Scientist: The binder covers a surface of strands and neighbouring loops on UPF0125 protein NCTC13315_00309, from Legionella. It is an antibody Fv, numbered sequentially along each chain.

The target is: MVNVEIVYVASDQTLTHLHCTLPNGATVNDALLQSGLYSRCPETQGLPVGIFSKRVEGTTTLKSGDRIEIYRPLSNDPKEKRRARAKKDS

The starting design is: VH: EVQLVESGGGLVQPGGSLRLSCAASGFSIDDYRIHWVRQAPGKGLEWVASIVEDFDETYYADSVKGRFTISADTSKNTAYLQMNSLRAEDTAVYYCAREGRGRGKSDSLDYWGQGTLVTVSS VL: DIQMTQSPSSLSASVGDRVTITCRASQSIFGYLAWYQQKPGKAPKLLIYSTSTLQSGVPSRFSGSRSGTDFTLTISSLQPEDFATYYCQQGLLPPLTKGTFGQGTKVEIK

Colleague: Every structure here is modelled, and every verdict on binding is a prediction from that model, with nothing measured. Initially, heavy-chain loops meet target Phe52 through Arg55, plus Arg67 and Tyr71, while light-chain loops cover the strands bearing Glu5, Val7, Gln13, Leu15 and His17. Each step is compared with the incumbent, the best design so far.

Scientist: What comes of heavy-chain S106G with light-chain F30L, P94R and T97A?

Colleague: The set is predicted to be harmless but no gain, so the starting design stays. There, heavy-chain Ser106 in CDR-H3 rests on target Phe52 and hydrogen-bonds to Arg67. Light-chain Phe30 in CDR-L1 covers target Leu15 and His17, and Thr97 in CDR-L3 bonds to target Gln13. The variant's placement is uncertain, so contacts cannot explain the tie.

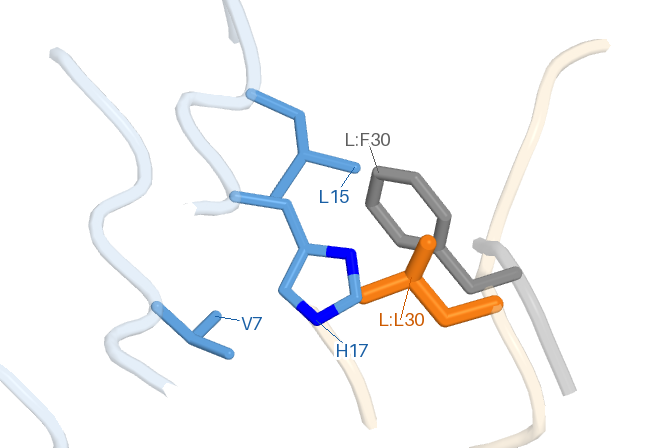
Light-chain F30L beside target Val7, Leu15 and His17, with the old side chain gray, the new one orange and target residues blue. These views use one predicted model apiece and draw its polar contacts as dashes; the text goes by what most predictions agree on, which may be fewer bonds.

Scientist: And heavy-chain D31H, E99G, G102L and S106R?

Colleague: Predicted affinity is lower. Heavy-chain Asp31 in CDR-H1 forms a salt bridge with target Lys54, and Glu99 in CDR-H3 hydrogen-bonds to target Ser53. Removing both acids and adding arginine may suit this basic surface poorly, though the variant has no reliable pose to check.

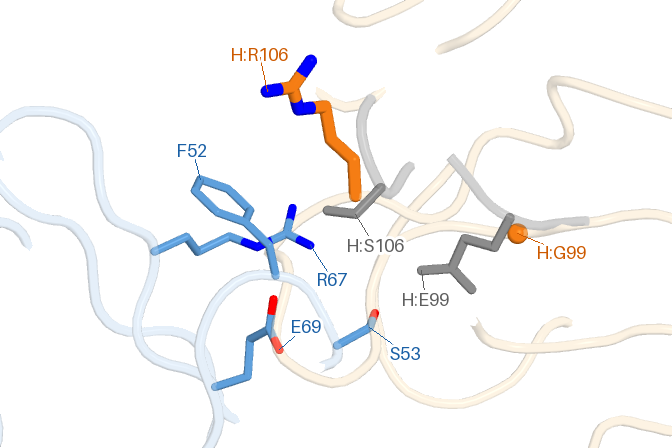
Heavy-chain S106R and E99G, laid onto the earlier pose, near target Phe52, Ser53 and Arg67.

Scientist: What about heavy-chain S106E alone?

Colleague: That is expected to hurt. An acid near target Arg67 sounds attractive, but glutamate may be too long for serine's place against target Phe52. Its position is unresolved, so crowding is only a guess.

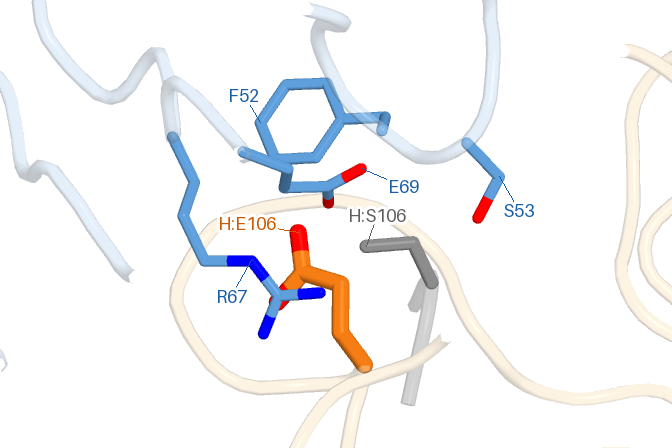
Heavy-chain S106E near target Phe52, Arg67 and Glu69.

Scientist: How does heavy-chain F55N fare with light-chain S28L, F30M and P94N?

Colleague: It scores below the incumbent, without a dependable pose. Heavy-chain Phe55 in CDR-H2 lies against target Lys54, Arg55 and Tyr71, and small, polar asparagine would probably cover them less well. The light-chain ring at position 30 disappears too, so blame cannot be assigned.

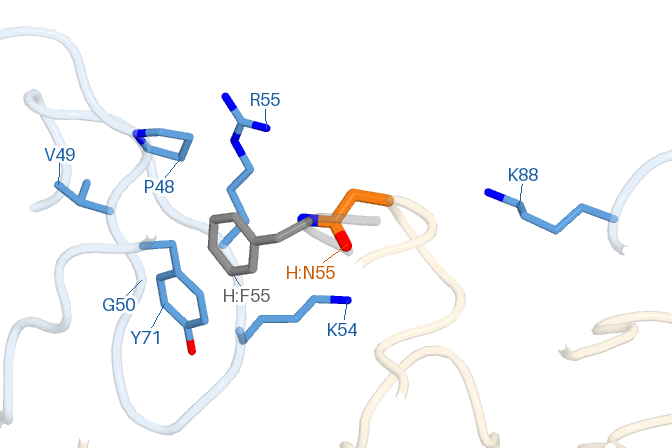
Heavy-chain F55N, laid onto the earlier pose, near target Lys54, Arg55 and Tyr71.

Scientist: Suppose we take heavy-chain V52L and E57N with light-chain P94L and T97K.

Colleague: Predicted affinity is much higher, and this becomes the incumbent. In heavy-chain CDR-H2, Leu52 reaches target Ser53 and Tyr71, where the shorter valine had no steady contact. Glu57 only brushed target Leu74, whereas Asn57 lies on Tyr71 and hydrogen-bonds to the Arg72 backbone. Light-chain Lys97 engages both the side chain and backbone of target Gln13, while Leu94 makes no lasting contact.

The binder also shifts. Heavy-chain Asp31 and Asp54 give up their salt bridges to target Lys54, Asp54 pairs with Arg55 instead, and heavy-chain Phe55 gains target Gly50. Light-chain Tyr32 loses its bond to target His17. A closer fit around Tyr71 may explain the gain, but the changes share the credit.

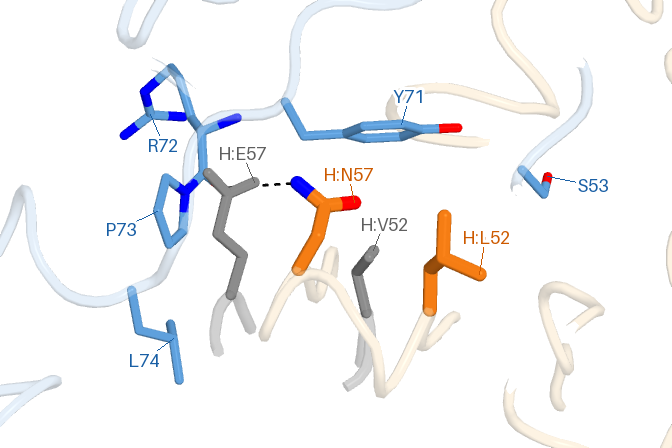
Heavy-chain E57N and V52L near target Ser53, Tyr71 and Arg72.

Scientist: What follows from heavy-chain D30Y with light-chain F30Y, P95T and L96N?

Colleague: These are expected to help and are carried forward. Light-chain Tyr30 spans target His17 and His19, where phenylalanine met only His17, and light-chain Leu92 gains packing on His17. Fuller coverage of the histidines may contribute. Light-chain Thr95 just grazes target Gln13, and the other changed residues have no steady partner.

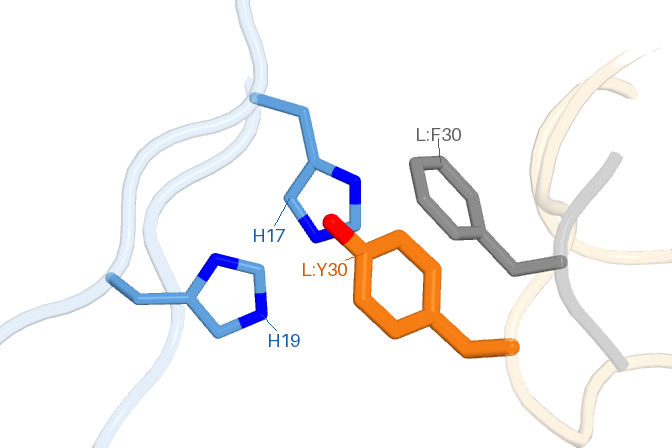
Light-chain F30Y beside target His17 and His19.

Scientist: And light-chain G31S, in CDR-L1?

Colleague: It scores above the incumbent and replaces it. Neither residue holds a contact with the target, so contacts do not explain this. Serine is less flexible than glycine and might steady the loop.

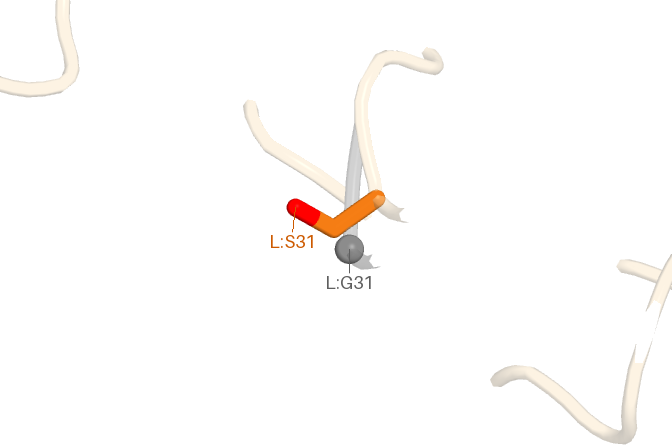
Light-chain G31S, with no target residue close enough to draw.

Scientist: What about heavy-chain S28D with light-chain Y30E, T51A and T53S?

Colleague: The combination is predicted to be helpful and is kept. Light-chain Glu30 trades ring packing on the target histidines for a hydrogen bond to His19, despite sitting near the like charge of target Glu5. The other changes, in CDR-H1 and CDR-L2, lack steady contacts, and their share is unknown.

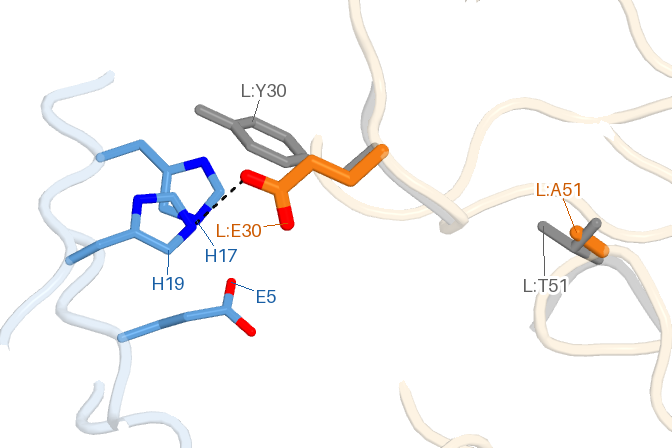
Light-chain Y30E and T51A, shown with target Glu5, His17 and His19.

Scientist: How about heavy-chain L52V and F55W with light-chain Y32V and L93R?

Colleague: Predicted affinity is far lower, and the binder finds no convincing placement. In the incumbent, heavy-chain Phe55 fits against target Pro48, Val49, Gly50, Arg55 and Tyr71, where tryptophan may be too bulky. Valine also shortens heavy-chain Leu52 and removes the hydroxyl by which light-chain Tyr32 bonds to target Glu5. Any of these could matter.

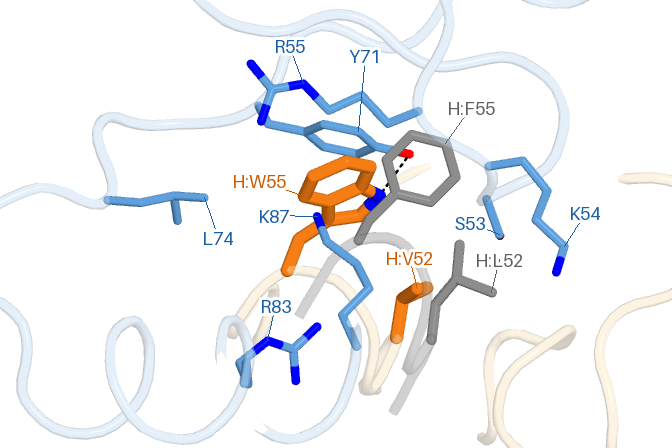
Heavy-chain F55W and L52V near target Ser53, Arg55 and Tyr71.

Scientist: What happens with heavy-chain D31G, D56S, G102S and S106A?

Colleague: They are expected to hurt badly. Heavy-chain Asp56 in CDR-H2 nestles against target Pro73 and Leu74 and hydrogen-bonds to the Leu74 backbone, while the other replaced residues only skim the target. That makes D56S a suspect, though it is not isolated and the new pose is uncertain.

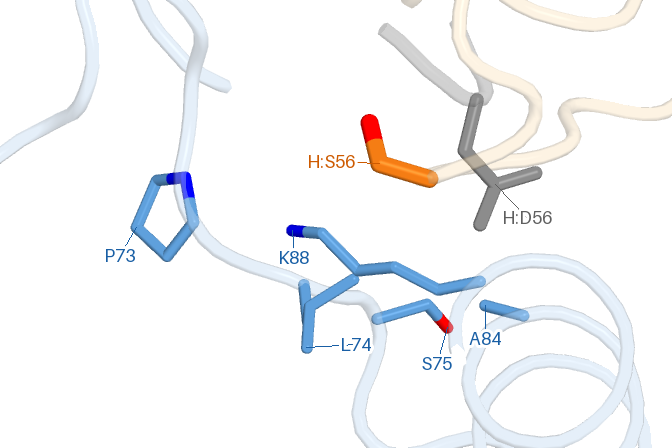
Heavy-chain D56S near target Pro73, Leu74 and Ser75.

Scientist: And heavy-chain F55L by itself?

Colleague: It scores far below the incumbent. Leucine keeps target Arg55 and Tyr71 but loses Pro48, Val49 and Gly50, and heavy-chain Arg101 lets go of target Phe52 and Ser53. New contacts elsewhere, including heavy-chain Thr58 on target Leu74, do not compensate. Hydrophobicity alone seems insufficient here, and the flat ring's reach probably matters.

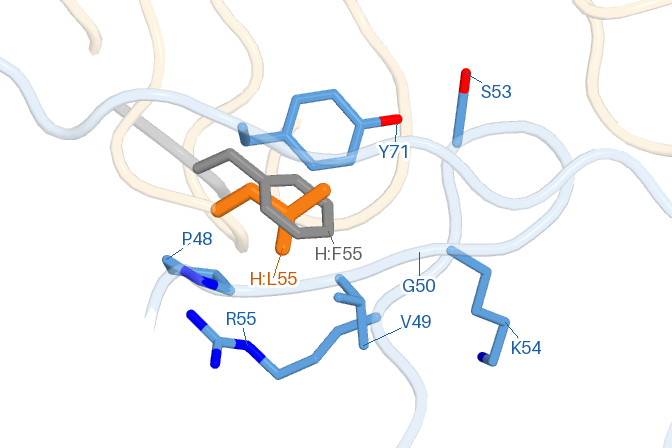
Heavy-chain F55L near target Pro48, Val49, Gly50, Arg55 and Tyr71.

Scientist: What does heavy-chain R33T do in CDR-H1?

Colleague: It is predicted to be very harmful. Arginine only grazes target Tyr71, and threonine only grazes Ser53, yet the binder shifts. Heavy-chain Asp56 loses its packing on target Pro73, Arg101 leaves target Ser53, and Arg103 loses its bond to the target Ser64 backbone. I infer that heavy-chain Arg33 supports the neighbouring loops.

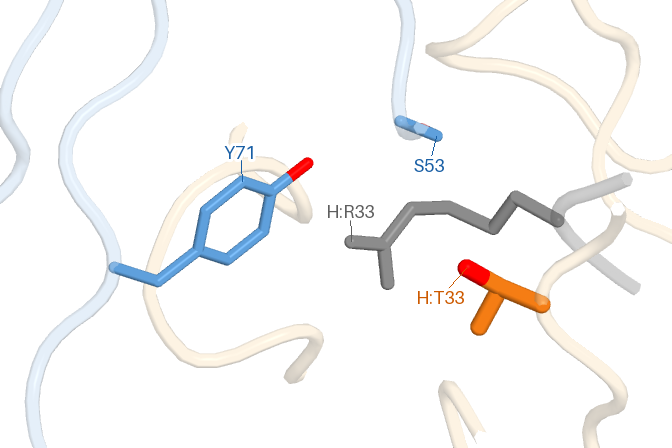
Heavy-chain R33T near target Ser53 and Tyr71.

Scientist: Consider heavy-chain Y59F, G102W and R103L with light-chain K97Y.

Colleague: Predicted affinity is much lower, with no trustworthy pose. Heavy-chain Arg103 in CDR-H3 lies on target Phe52 and Gly65, bonds to the Ser64 backbone and forms a salt bridge with Asp66. Leucine cannot supply those polar links. Tryptophan might also crowd that loop, and heavy-chain Tyr59, which rests on target Val9, changes too, so the cause stays open.

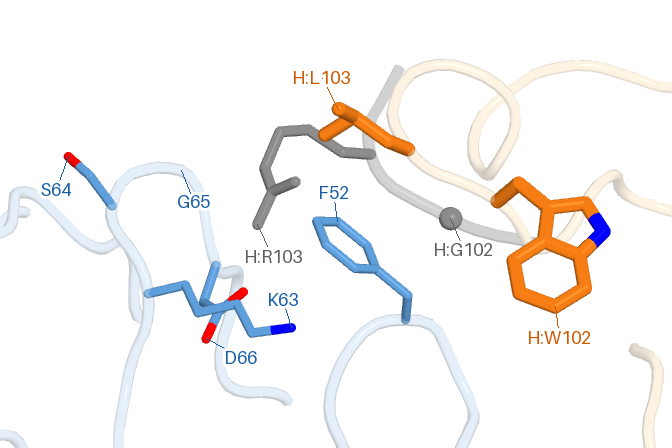
Heavy-chain R103L and G102W, laid onto the earlier pose, near target Phe52, Ser64, Gly65 and Asp66.

Scientist: And heavy-chain D107S with light-chain E30D, N96I and K97R?

Colleague: That scores below the incumbent. In CDR-H3, heavy-chain Ser107 offers target Arg67 a hydrogen bond in place of a salt bridge. The shorter light-chain Asp30 loses target His19 yet remains near Glu5, apparently keeping the repulsion without the reward. Heavy-chain Arg101 and Arg103 also shed contacts. The CDR-L3 changes involve only glancing contact with target Gln13.

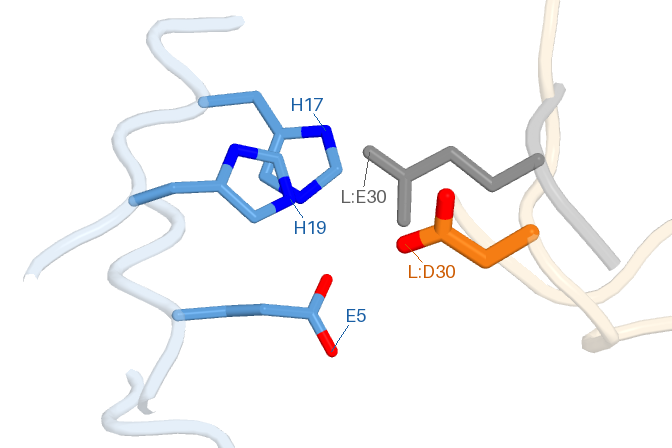
Light-chain E30D beside target Glu5, His17 and His19.

Scientist: What about heavy-chain D56V alone?

Colleague: It is expected to hurt greatly. Valine's side chain cannot hydrogen-bond, and its branching may disturb the loop shape that pairs heavy-chain Asp56 with the backbone of target Leu74. Without a credible pose that is inference, but it fits the loss in the step containing D56S.

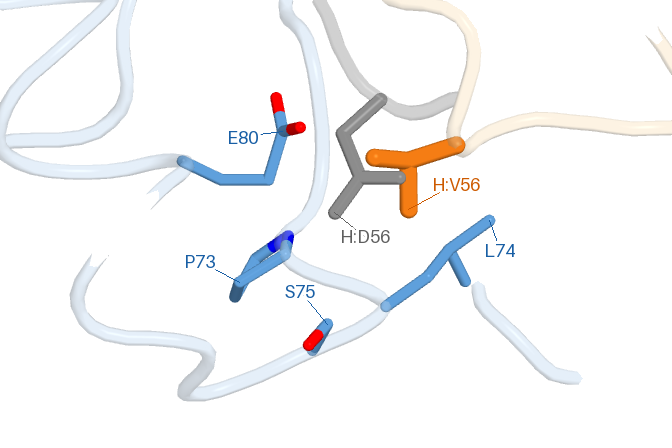
Heavy-chain D56V near target Pro73, Leu74 and Ser75.

Scientist: How do heavy-chain F55Y, Y59G and D107S fare with light-chain E30Y?

Colleague: Together they are predicted to be strongly harmful, and the placement is unclear. Glycine removes the ring resting on target Val9, serine removes the charge facing target Arg67, and light-chain Glu30's acid goes too. The added hydroxyl at heavy-chain position 55 might fit poorly, but cannot be judged separately.

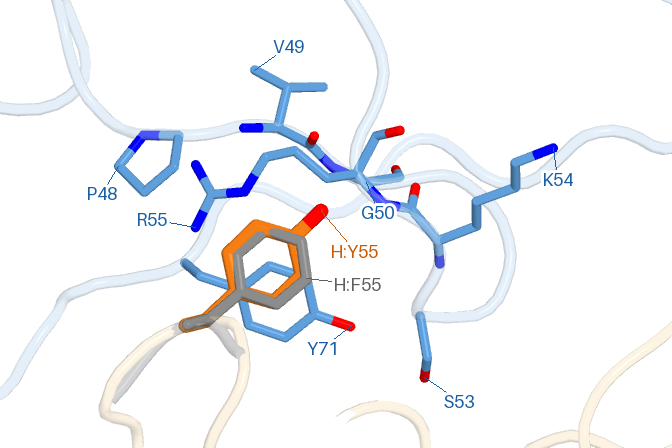
Heavy-chain F55Y, laid onto the earlier pose, near target Pro48, Gly50, Arg55 and Tyr71.

Scientist: Take heavy-chain G102L with light-chain E30R, Y32W and K97T.

Colleague: Predicted affinity is far lower. Light-chain Arg30 still bonds to target His19 and packs against it, but Trp32 merely brushes target Glu5 and Arg67, losing tyrosine's hydrogen bond to Glu5. Heavy-chain Leu102 and light-chain Thr97 find no steady partner. The lost bond may contribute, though nothing isolates it.

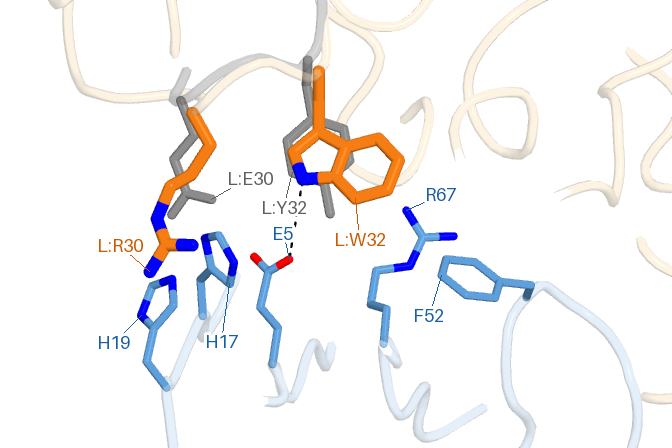
Light-chain Y32W and E30R near target Glu5, His19 and Arg67.

Scientist: And light-chain E30F alone?

Colleague: It scores below the incumbent. Phenylalanine packs on target His17 and His19 but cannot keep glutamate's hydrogen bond, and heavy-chain Arg101 loses its bond to the target Phe52 backbone. In this setting, a polar link to His19 seems worth more than a ring.

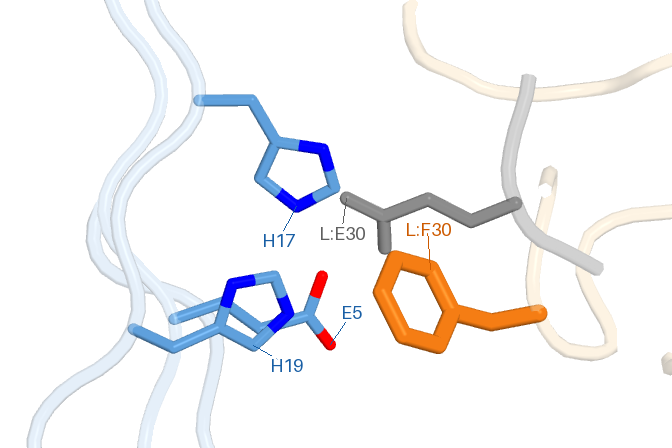
Light-chain E30F beside target Glu5, His17 and His19.

Scientist: Which design comes out best overall?

Colleague: The incumbent from the step containing light-chain Y30E, which scores far above the start and has a confidently modelled interface. It carries heavy-chain S28D, D30Y, V52L and E57N, and light-chain F30E, G31S, T51A, T53S, P94L, P95T, L96N and T97K.

Its sequence is: VH: EVQLVESGGGLVQPGGSLRLSCAASGFDIYDYRIHWVRQAPGKGLEWVASILEDFDNTYYADSVKGRFTISADTSKNTAYLQMNSLRAEDTAVYYCAREGRGRGKSDSLDYWGQGTLVTVSS VL: DIQMTQSPSSLSASVGDRVTITCRASQSIESYLAWYQQKPGKAPKLLIYSASSLQSGVPSRFSGSRSGTDFTLTISSLQPEDFATYYCQQGLLLTNKKGTFGQGTKVEIK

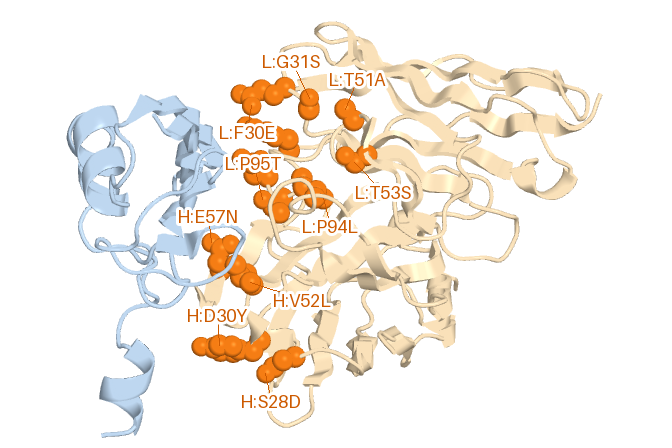
The whole final complex, with the target pale blue, the binder pale orange and side chains that differ from the start as orange spheres.

Scientist: So what does this target want from a binder?

Colleague: The predictions favor a close-fitting CDR-H2. Single changes support heavy-chain Phe55, a flat ring between target Pro48 and Tyr71, and Asp56, a small polar residue at the Leu74 backbone. They also support heavy-chain Arg33, despite its slight contact, and light-chain Ser31 and Glu30, the latter long enough to bond to target His19.

Other preferences rest on contacts and grouped changes. On the heavy chain, they are hydrophobic Leu52 and polar Asn57 at target Tyr71, aromatic Tyr59 on Val9, acidic Asp54 and Asp107 facing Arg55 and Arg67, and long, basic Arg101 and Arg103 around Phe52 and Asp66. On the light chain, Tyr32 offers a hydroxyl to target Glu5, and Leu92 covers Val7 and Leu15.

The predictions argue against losing the ring at heavy-chain 55, putting valine at 56 or shortening Arg33, and against restoring phenylalanine at light-chain 30. More tentatively, they disfavor long, charged side chains at heavy-chain 106 and bulky ones at 102.